Client: Which surface of the target does this nanobody cover?

Consultant: It lies across the strands and adjoining loops of a DUF1508 domain-containing protein. All structures and binding effects here come from computational prediction, not laboratory measurement.

Client: The target sequence is: MAKYVMTKTSDNEFRWVLKAGNGEPLLTSETFTTKQNCRASIESSKKNLGDDSFKKLDSVRHQPYFTQVAGNHQPLATSEMYASAQSRDNGIESVRKNAPDAQIEDLT

The starting nanobody, numbered sequentially rather than by an antibody scheme, is: QLQLVESGGGLVQAGGSMRLSCAASGTIEHYTLGWHRQAPGKQRELVAKIPLIRPRYDDSVKGRFTISRDNTKNTVYLQMNSLKVEDTAVYYCAARAIFNPDYMYWGQGTQVTVSS

Folding the sequences together gives this model.
């Protein structure tokens, strides 16, 4: 079952990772100074699943990846690197499928 | 593993401008980059950071300082304008790995001195 896993860094910042049911990381957020902002970012991630919510990108080393963006086009989270554009596109569809019903696992 | 080297510090008169650079030994694309400073007798404080999301600034520098990054050159910059004596500090470049956020790397620091 997919989850938004929230963790705390050793210097007391918070971040989330959306993990698929098999534990694969789909999206990784940046860190936030408060848990409240981290939870708000999770809620934004659950709402931003439309065609305009994902930017398809290539790294400087030509590895496909994507970012999730809010309605104001600000990035919410980034994917890991993929071996191909097709696997990156499958990763986007996995986010769309898994995010709406994913529960929060608070490991902070 | 990621090494950071600051440059561009020195002496400047109040009201002046200065640009700091931080060169990284490898790709910075998946890091949040930032500048911190430490004035004599004070704790190190965040000045600015530039994640994948928009830049964020300490209130004391908003409108005067601009952080930017060039991922193709593995370099992060701090443009400092309208400098004040209170900006005198050692400035440190920092990088936090987005995917492993307990990994945070620091440069050696560069001195900025603002004279009246």
């Amino acid at each position: 079952m997919a989850k938004y896993v929230m963790t705390k860094t050793s210097d007391n910042e918070f971040r989330w990772v959306l993990k698929a049911g098999n534990g694969e990381p789909l999206l990784t957020s940046e860190t936030f100074t408060t848990k409240q902002n981290c939870r708000a970012s999770i809620e934004s991630s659950k709402k931003n699943l439309g065609d305009d919510s994902f930017k398809k990108l290539d790294s400087v080393r030509h590895q496909p990846y994507f970012t999730q963006v809010a309605g104001n086009h600000q990035p919410l989270a980034t994917s890991e690197m993929y071996a191909s554009a097709q696997s990156r596109d499958n990763g986007i569809e996995s986010v769309r499928k898994n995010a709406p019903d994913a529960q929060i696992e608070d490991l902070t | 593993q990621l090494q950071l080297v600051e440059s561009g510090g020195g002496l400047v008169q109040a009201g002046g401008s200065m640009r700091l650079s931080c060169a990284a030994s490898g790709t910075i694309e998946h890091y949040t980059l930032g500048w911190h400073r430490q004035a004599p007798g004070k704790q190190r404080e965040l000045v600015a950071k530039i994640p994948l999301i928009r830049p964020r600034y300490d209130d004391s520098v908003k409108g005067r300082f601009t952080i930017s990054r060039d991922n193709t050159k593995n370099t992060v910059y701090l443009q400092m304008n309208s400098l004040k004596v209170e900006d005198t500090a050692v400035y440190y470049c920092a990088a936090r790995a987005i995917f492993n956020p307990d990994y945070m790397y620091w440069g050696q620091g560069t001195q900025v001195t603002v004279s009246s």

Call the best design so far the template. If the first trial differs from it only by Arg54→Ser, how does affinity compare?

Consultant: Predicted affinity is far lower. Binder Arg54, in CDR2, rests against target Gln74. Serine may be too short to reach, though the variant has no reliable placement to show this.

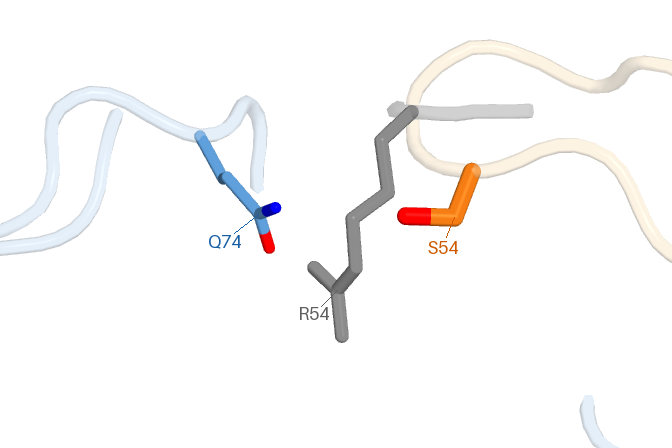
Arg54→Ser beside target Gln74, with the old side chain gray, the new one orange and target residues blue. Throughout, dashed lines are the polar contacts of just the one model drawn; the discussion ignores those that don't recur across predictions.

Client: Is the binder improved by Glu29→Tyr + Lys49→Tyr?

Consultant: It appears not; modelled binding is far worse. In CDR1, Glu29 touches target Ser59 and hydrogen-bonds to target Tyr65 and the Val60 backbone. In CDR2, Lys49 only grazes target Glu13 and Thr31. Neither tyrosine can be placed with confidence, and their effects cannot be separated.

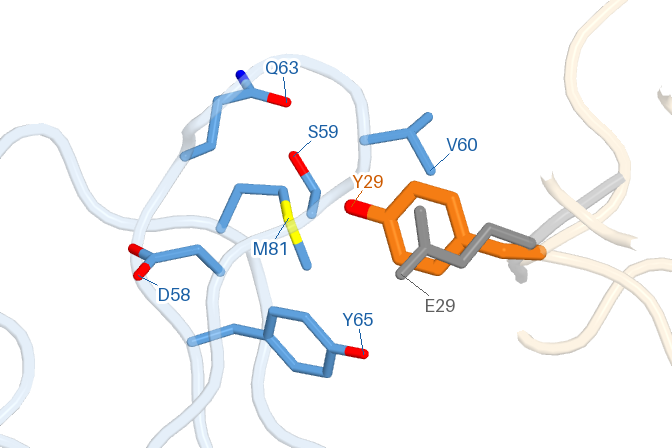
Glu29→Tyr, overlaid on the template's pose, near target Ser59, Val60 and Tyr65.

Client: Which way does affinity move with Pro101→Gly?

Consultant: Downward, in the prediction. Pro101, in CDR3, sits against target Thr9 and Arg15. The new arrangement is uncertain, but glycine removes the ring and probably loosens the loop.

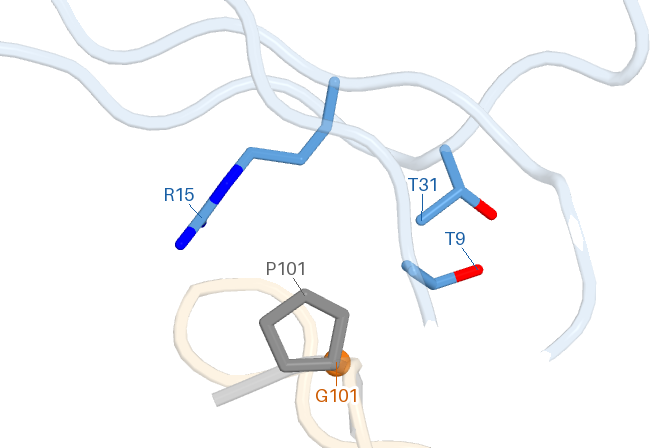
Pro101→Gly, overlaid on the template's pose, near target Thr9, Arg15 and Thr31.

Client: Rate Glu29→Tyr + His30→Asn: helps, hurts, or neutral?

Consultant: It hurts predicted binding badly. Besides replacing the glutamate, it removes a CDR1 ring that lies against target Tyr65 and Met81. No dependable pose emerges, and neither mutation can take the blame alone.

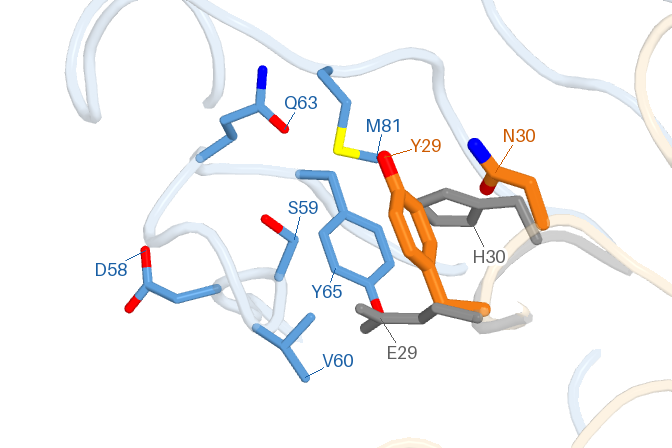
Glu29→Tyr + His30→Asn, overlaid on the template's pose, near target Val60, Tyr65 and Met81.

Client: Does Ile53→Arg strengthen binding?

Consultant: No, computed binding gets weaker. Ile53, in CDR2, contacts target Glu30 and Pro75. Arginine's position is unresolved, but a nearby acid apparently does not make it a good substitute for a compact hydrophobic group.

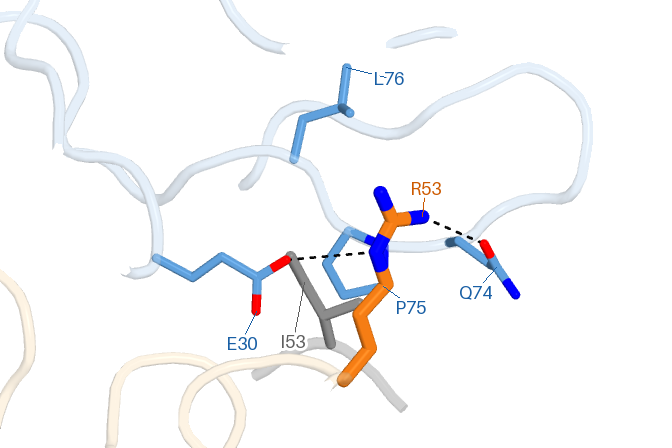
Ile53→Arg near target Glu30 and Pro75.

Client: Imagine the template with only Glu29→Thr. How does it compare?

Consultant: Its expected affinity is much lower, with no clear docking arrangement. Threonine can form hydrogen bonds, but probably cannot span the distance to the target's Val60 backbone and Tyr65.

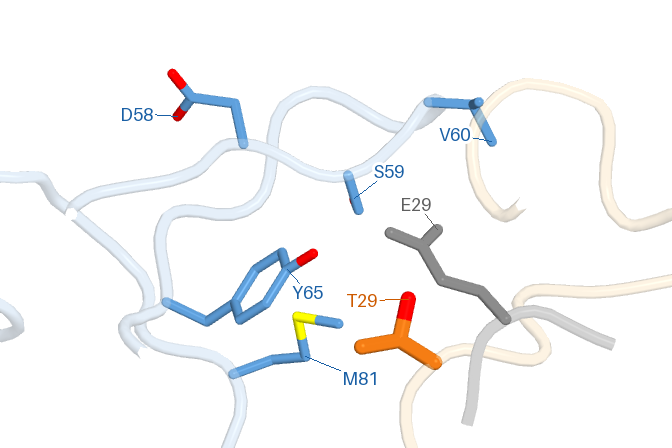
Glu29→Thr near target Ser59, Val60 and Tyr65.

Client: Is Asp102→His an improvement?

Consultant: It appears not; predicted binding worsens sharply. Asp102, in CDR3, hydrogen-bonds to both the backbone and side chain of target Ser10. A bulkier ring presumably cannot copy that geometry, although its own contacts remain uncertain.

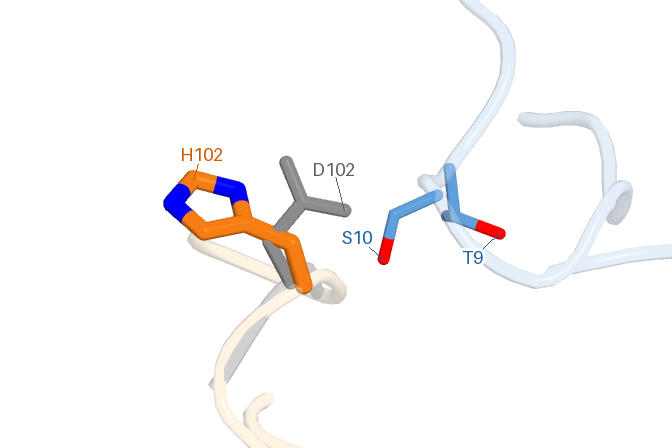
Asp102→His, overlaid on the template's pose, near target Thr9 and Ser10.

Client: Where does affinity go with Glu29→Asp?

Consultant: Downward, as modelled, though less steeply than with threonine. Aspartate keeps the charge but is one carbon shorter. Without a trustworthy pose, I can only infer that both charge and reach toward target Val60 matter.

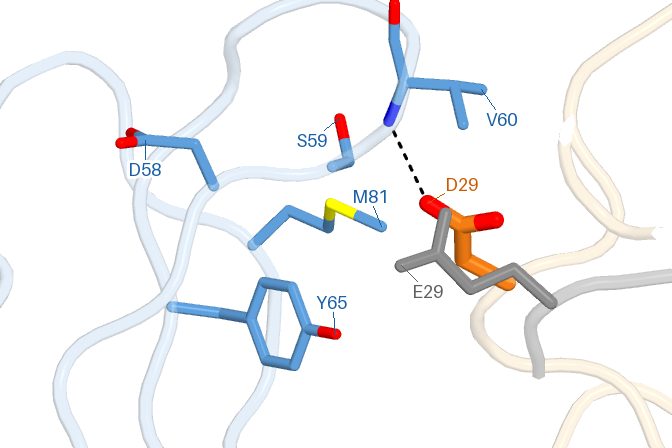
Glu29→Asp near target Ser59, Val60 and Tyr65.

Client: Does His30→Phe + Met104→Ile help, hurt, or do neither?

Consultant: It helps predicted binding, and both mutations enter the template. Binder Phe30 keeps histidine's contacts with target Tyr65 and Met81 and adds Ser59. In CDR3, Met104 brushes target Asp11, whereas Ile104 makes no lasting contact.

Elsewhere, binder Lys49 gains a salt bridge to target Glu30, binder Pro51 loses touch with that glutamate, and binder Arg54 meets target Pro75. A nonpolar ring plausibly suits the tyrosine and methionine patch, but this trial isolates neither mutation.

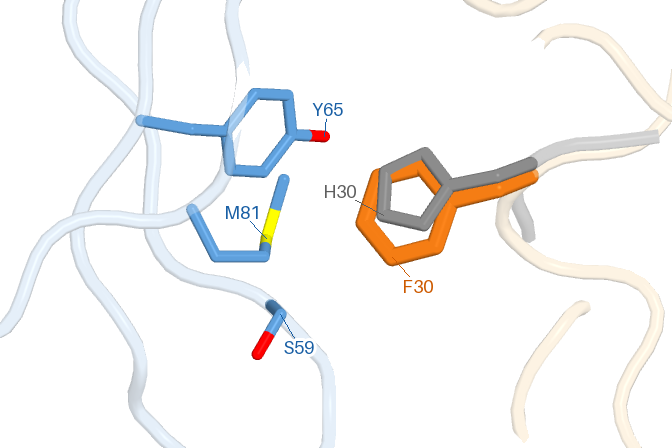
His30→Phe near target Ser59, Tyr65 and Met81.

Client: Does Arg54→Tyr make binding stronger?

Consultant: Yes, in the prediction, and it is carried forward. Where arginine contacts target Pro75, tyrosine covers both Gln74 and Pro75, and binder Arg56 gains a hydrogen bond to that glutamine. Aromatic rings often stack well against proline, which may contribute.

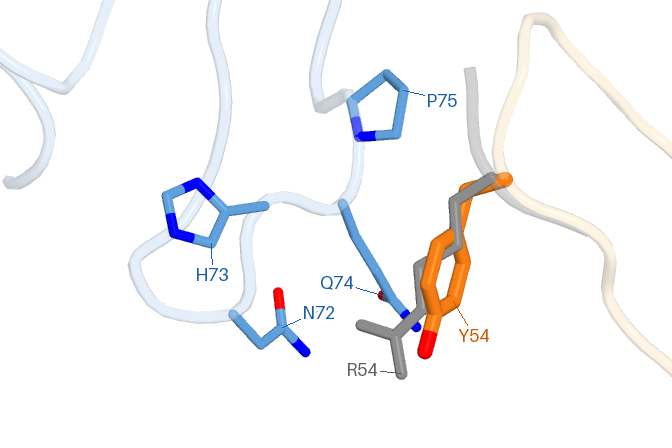
Arg54→Tyr near target Gln74 and Pro75.

Client: Suppose only Tyr54→Met changes. How does affinity compare?

Consultant: Computed affinity is roughly unchanged, so the template keeps tyrosine. Methionine holds target Pro75 but not Gln74. Binder Arg56 loses its hydrogen bond, while binder Leu52 gains contact with target Thr78. A sizeable, largely nonpolar side chain seems sufficient here, even without a ring.

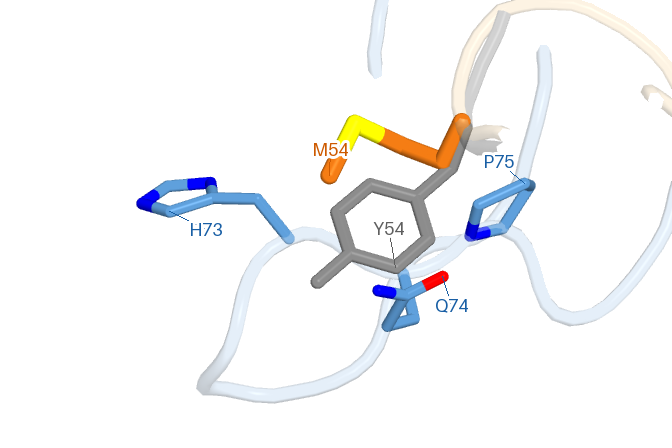
Tyr54→Met near target His73, Gln74 and Pro75.

Client: Is the binder better with Glu29→Leu?

Consultant: It appears not; predicted binding is far weaker, and the pose is in doubt. The template's glutamate rests on target Ser59 and Val60 and hydrogen-bonds to the latter's backbone. Leucine's side chain cannot make that bond, a likely reason for the loss.

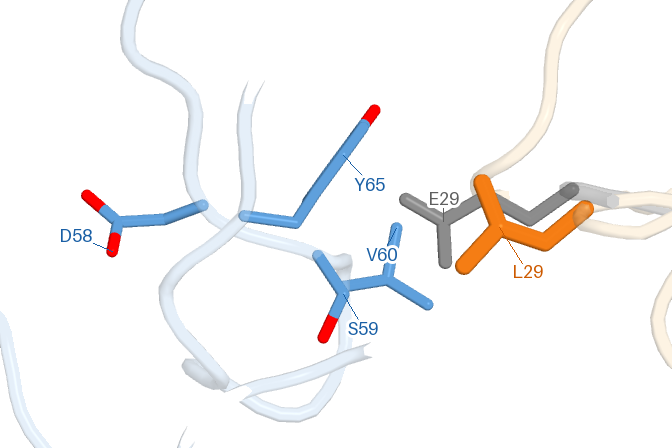
Glu29→Leu, overlaid on the template's pose, near target Ser59, Val60 and Tyr65.

Client: In which direction does Arg56→Ser move affinity?

Consultant: Downward, by prediction. Arg56, in CDR2, forms a salt bridge with target Glu30 and a hydrogen bond with target Gln74. Serine has no stable partner, and binder Tyr54 also loses that glutamine. The salt bridge probably matters more, since the hydrogen bond disappears at no evident cost with Tyr54→Met.

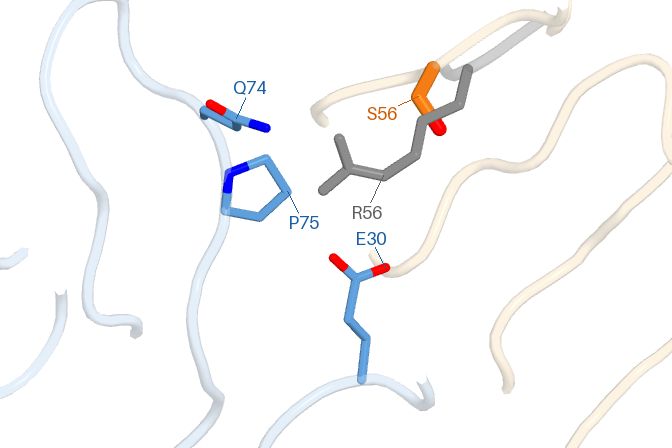
Arg56→Ser near target Glu30, Gln74 and Pro75.

Client: How do you rate Pro101→Ala?

Consultant: It hurts modelled binding. Proline nestles against target Thr9, Arg15 and Thr31, which alanine only skims, and binder Arg56 loses its hydrogen bond to target Gln74. Together with the glycine trial, this suggests that the ring supplies useful packing and perhaps stiffness.

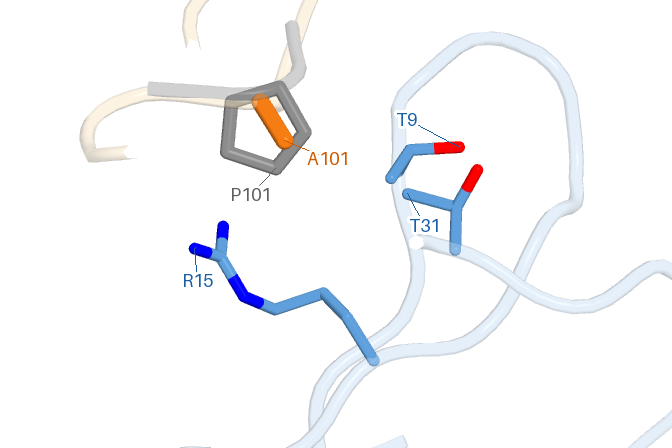
Pro101→Ala near target Thr9, Arg15 and Thr31.

Client: Does Phe30→Asn + Arg96→Glu strengthen binding?

Consultant: No, it is predicted to weaken greatly. The binder gives up its ring against target Ser59, Tyr65 and Met81. It also reverses the charge of CDR3's Arg96, which touches target Thr31 and forms salt bridges with target Asp11 and Glu13. Repulsion is plausible, but the variant cannot be positioned reliably and either mutation could be responsible.

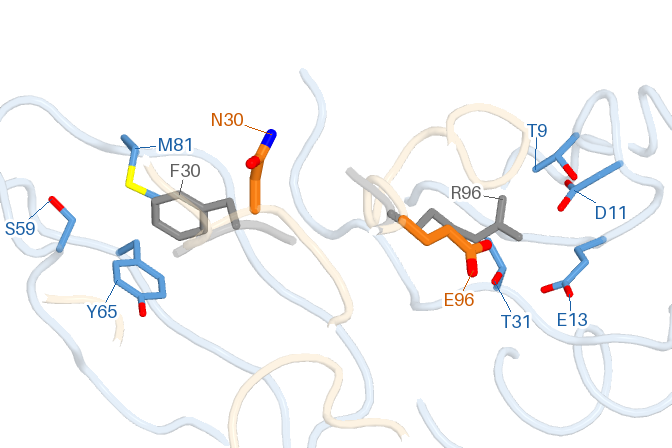
Phe30→Asn + Arg96→Glu, overlaid on the template's pose, near target Asp11, Glu13, Tyr65 and Met81.

Client: Picture the template with just Pro51→Phe. How does its affinity compare?

Consultant: Predicted affinity is far higher, and this becomes the template. In CDR2, proline contacts only target Glu30, whereas phenylalanine spans Ser29, Glu30, Pro75, Ala77 and Thr78. The large ring probably fills space that proline leaves open.

Its neighbours adjust too: binder Leu52 meets target Thr78, and binder Ile53 meets target Lys55. Binder Tyr54 gains a hydrogen bond to target Thr67, while it and binder Arg56 release target Gln74.

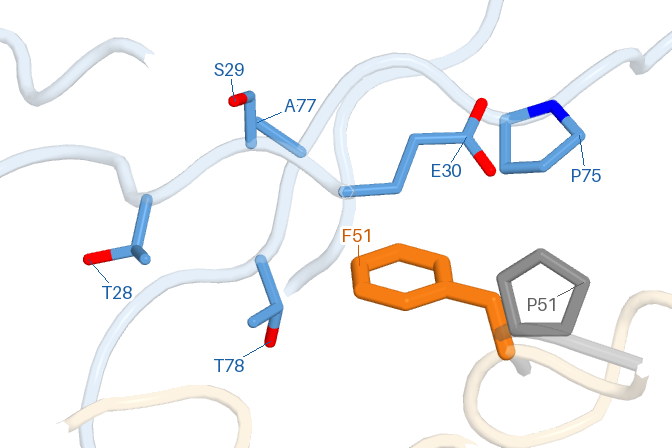
Pro51→Phe near target Ser29, Glu30, Pro75, Ala77 and Thr78.

Client: Which design is best overall?

Consultant: The one carrying His30→Phe + Pro51→Phe + Arg54→Tyr + Met104→Ile, which has a confidently modelled interface and is predicted to bind far better than the start. Its sequence is: QLQLVESGGGLVQAGGSMRLSCAASGTIEFYTLGWHRQAPGKQRELVAKIFLIYPRYDDSVKGRFTISRDNTKNTVYLQMNSLKVEDTAVYYCAARAIFNPDYIYWGQGTQVTVSS

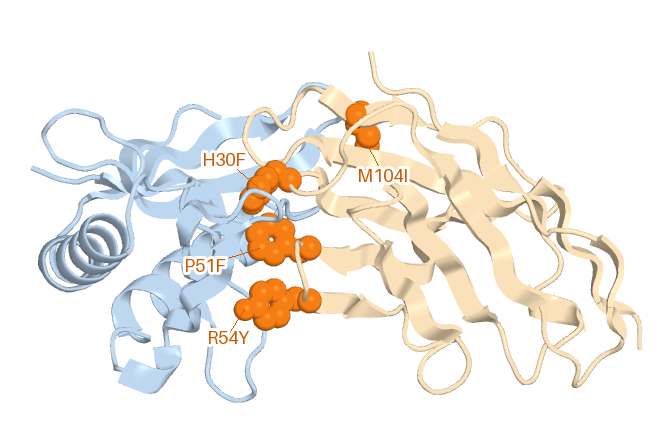
The final complex, with the target pale blue, the binder pale orange and side chains that differ from the start as orange spheres.

Client: What does this target want from a binder?

Consultant: The predictions favor broad packing alongside precise polar anchors. For packing, that means binder Phe51 against the patch around target Ala77, tyrosine or methionine at binder position 54 against target Pro75, and binder Pro101 against target Thr9 and Arg15. Binder Phe30 appears to suit target Tyr65 and Met81, though its gain comes paired with binder Ile104. Binder Phe99 covers target Thr28 and Thr78 through Glu80, but is never varied.

For anchors, they favor binder Glu29 at the target's Val60 backbone, binder Asp102 at target Ser10, and positive charges facing acids: binder Lys49 and Arg56 at target Glu30, and binder Arg96 at target Asp11 and Glu13. Of those three charges, only Arg56 is varied alone.

In the binder, they argue against shortening or neutralizing Glu29, serine at 54 or 56, arginine at 53, glycine or alanine at 101, and histidine at 102.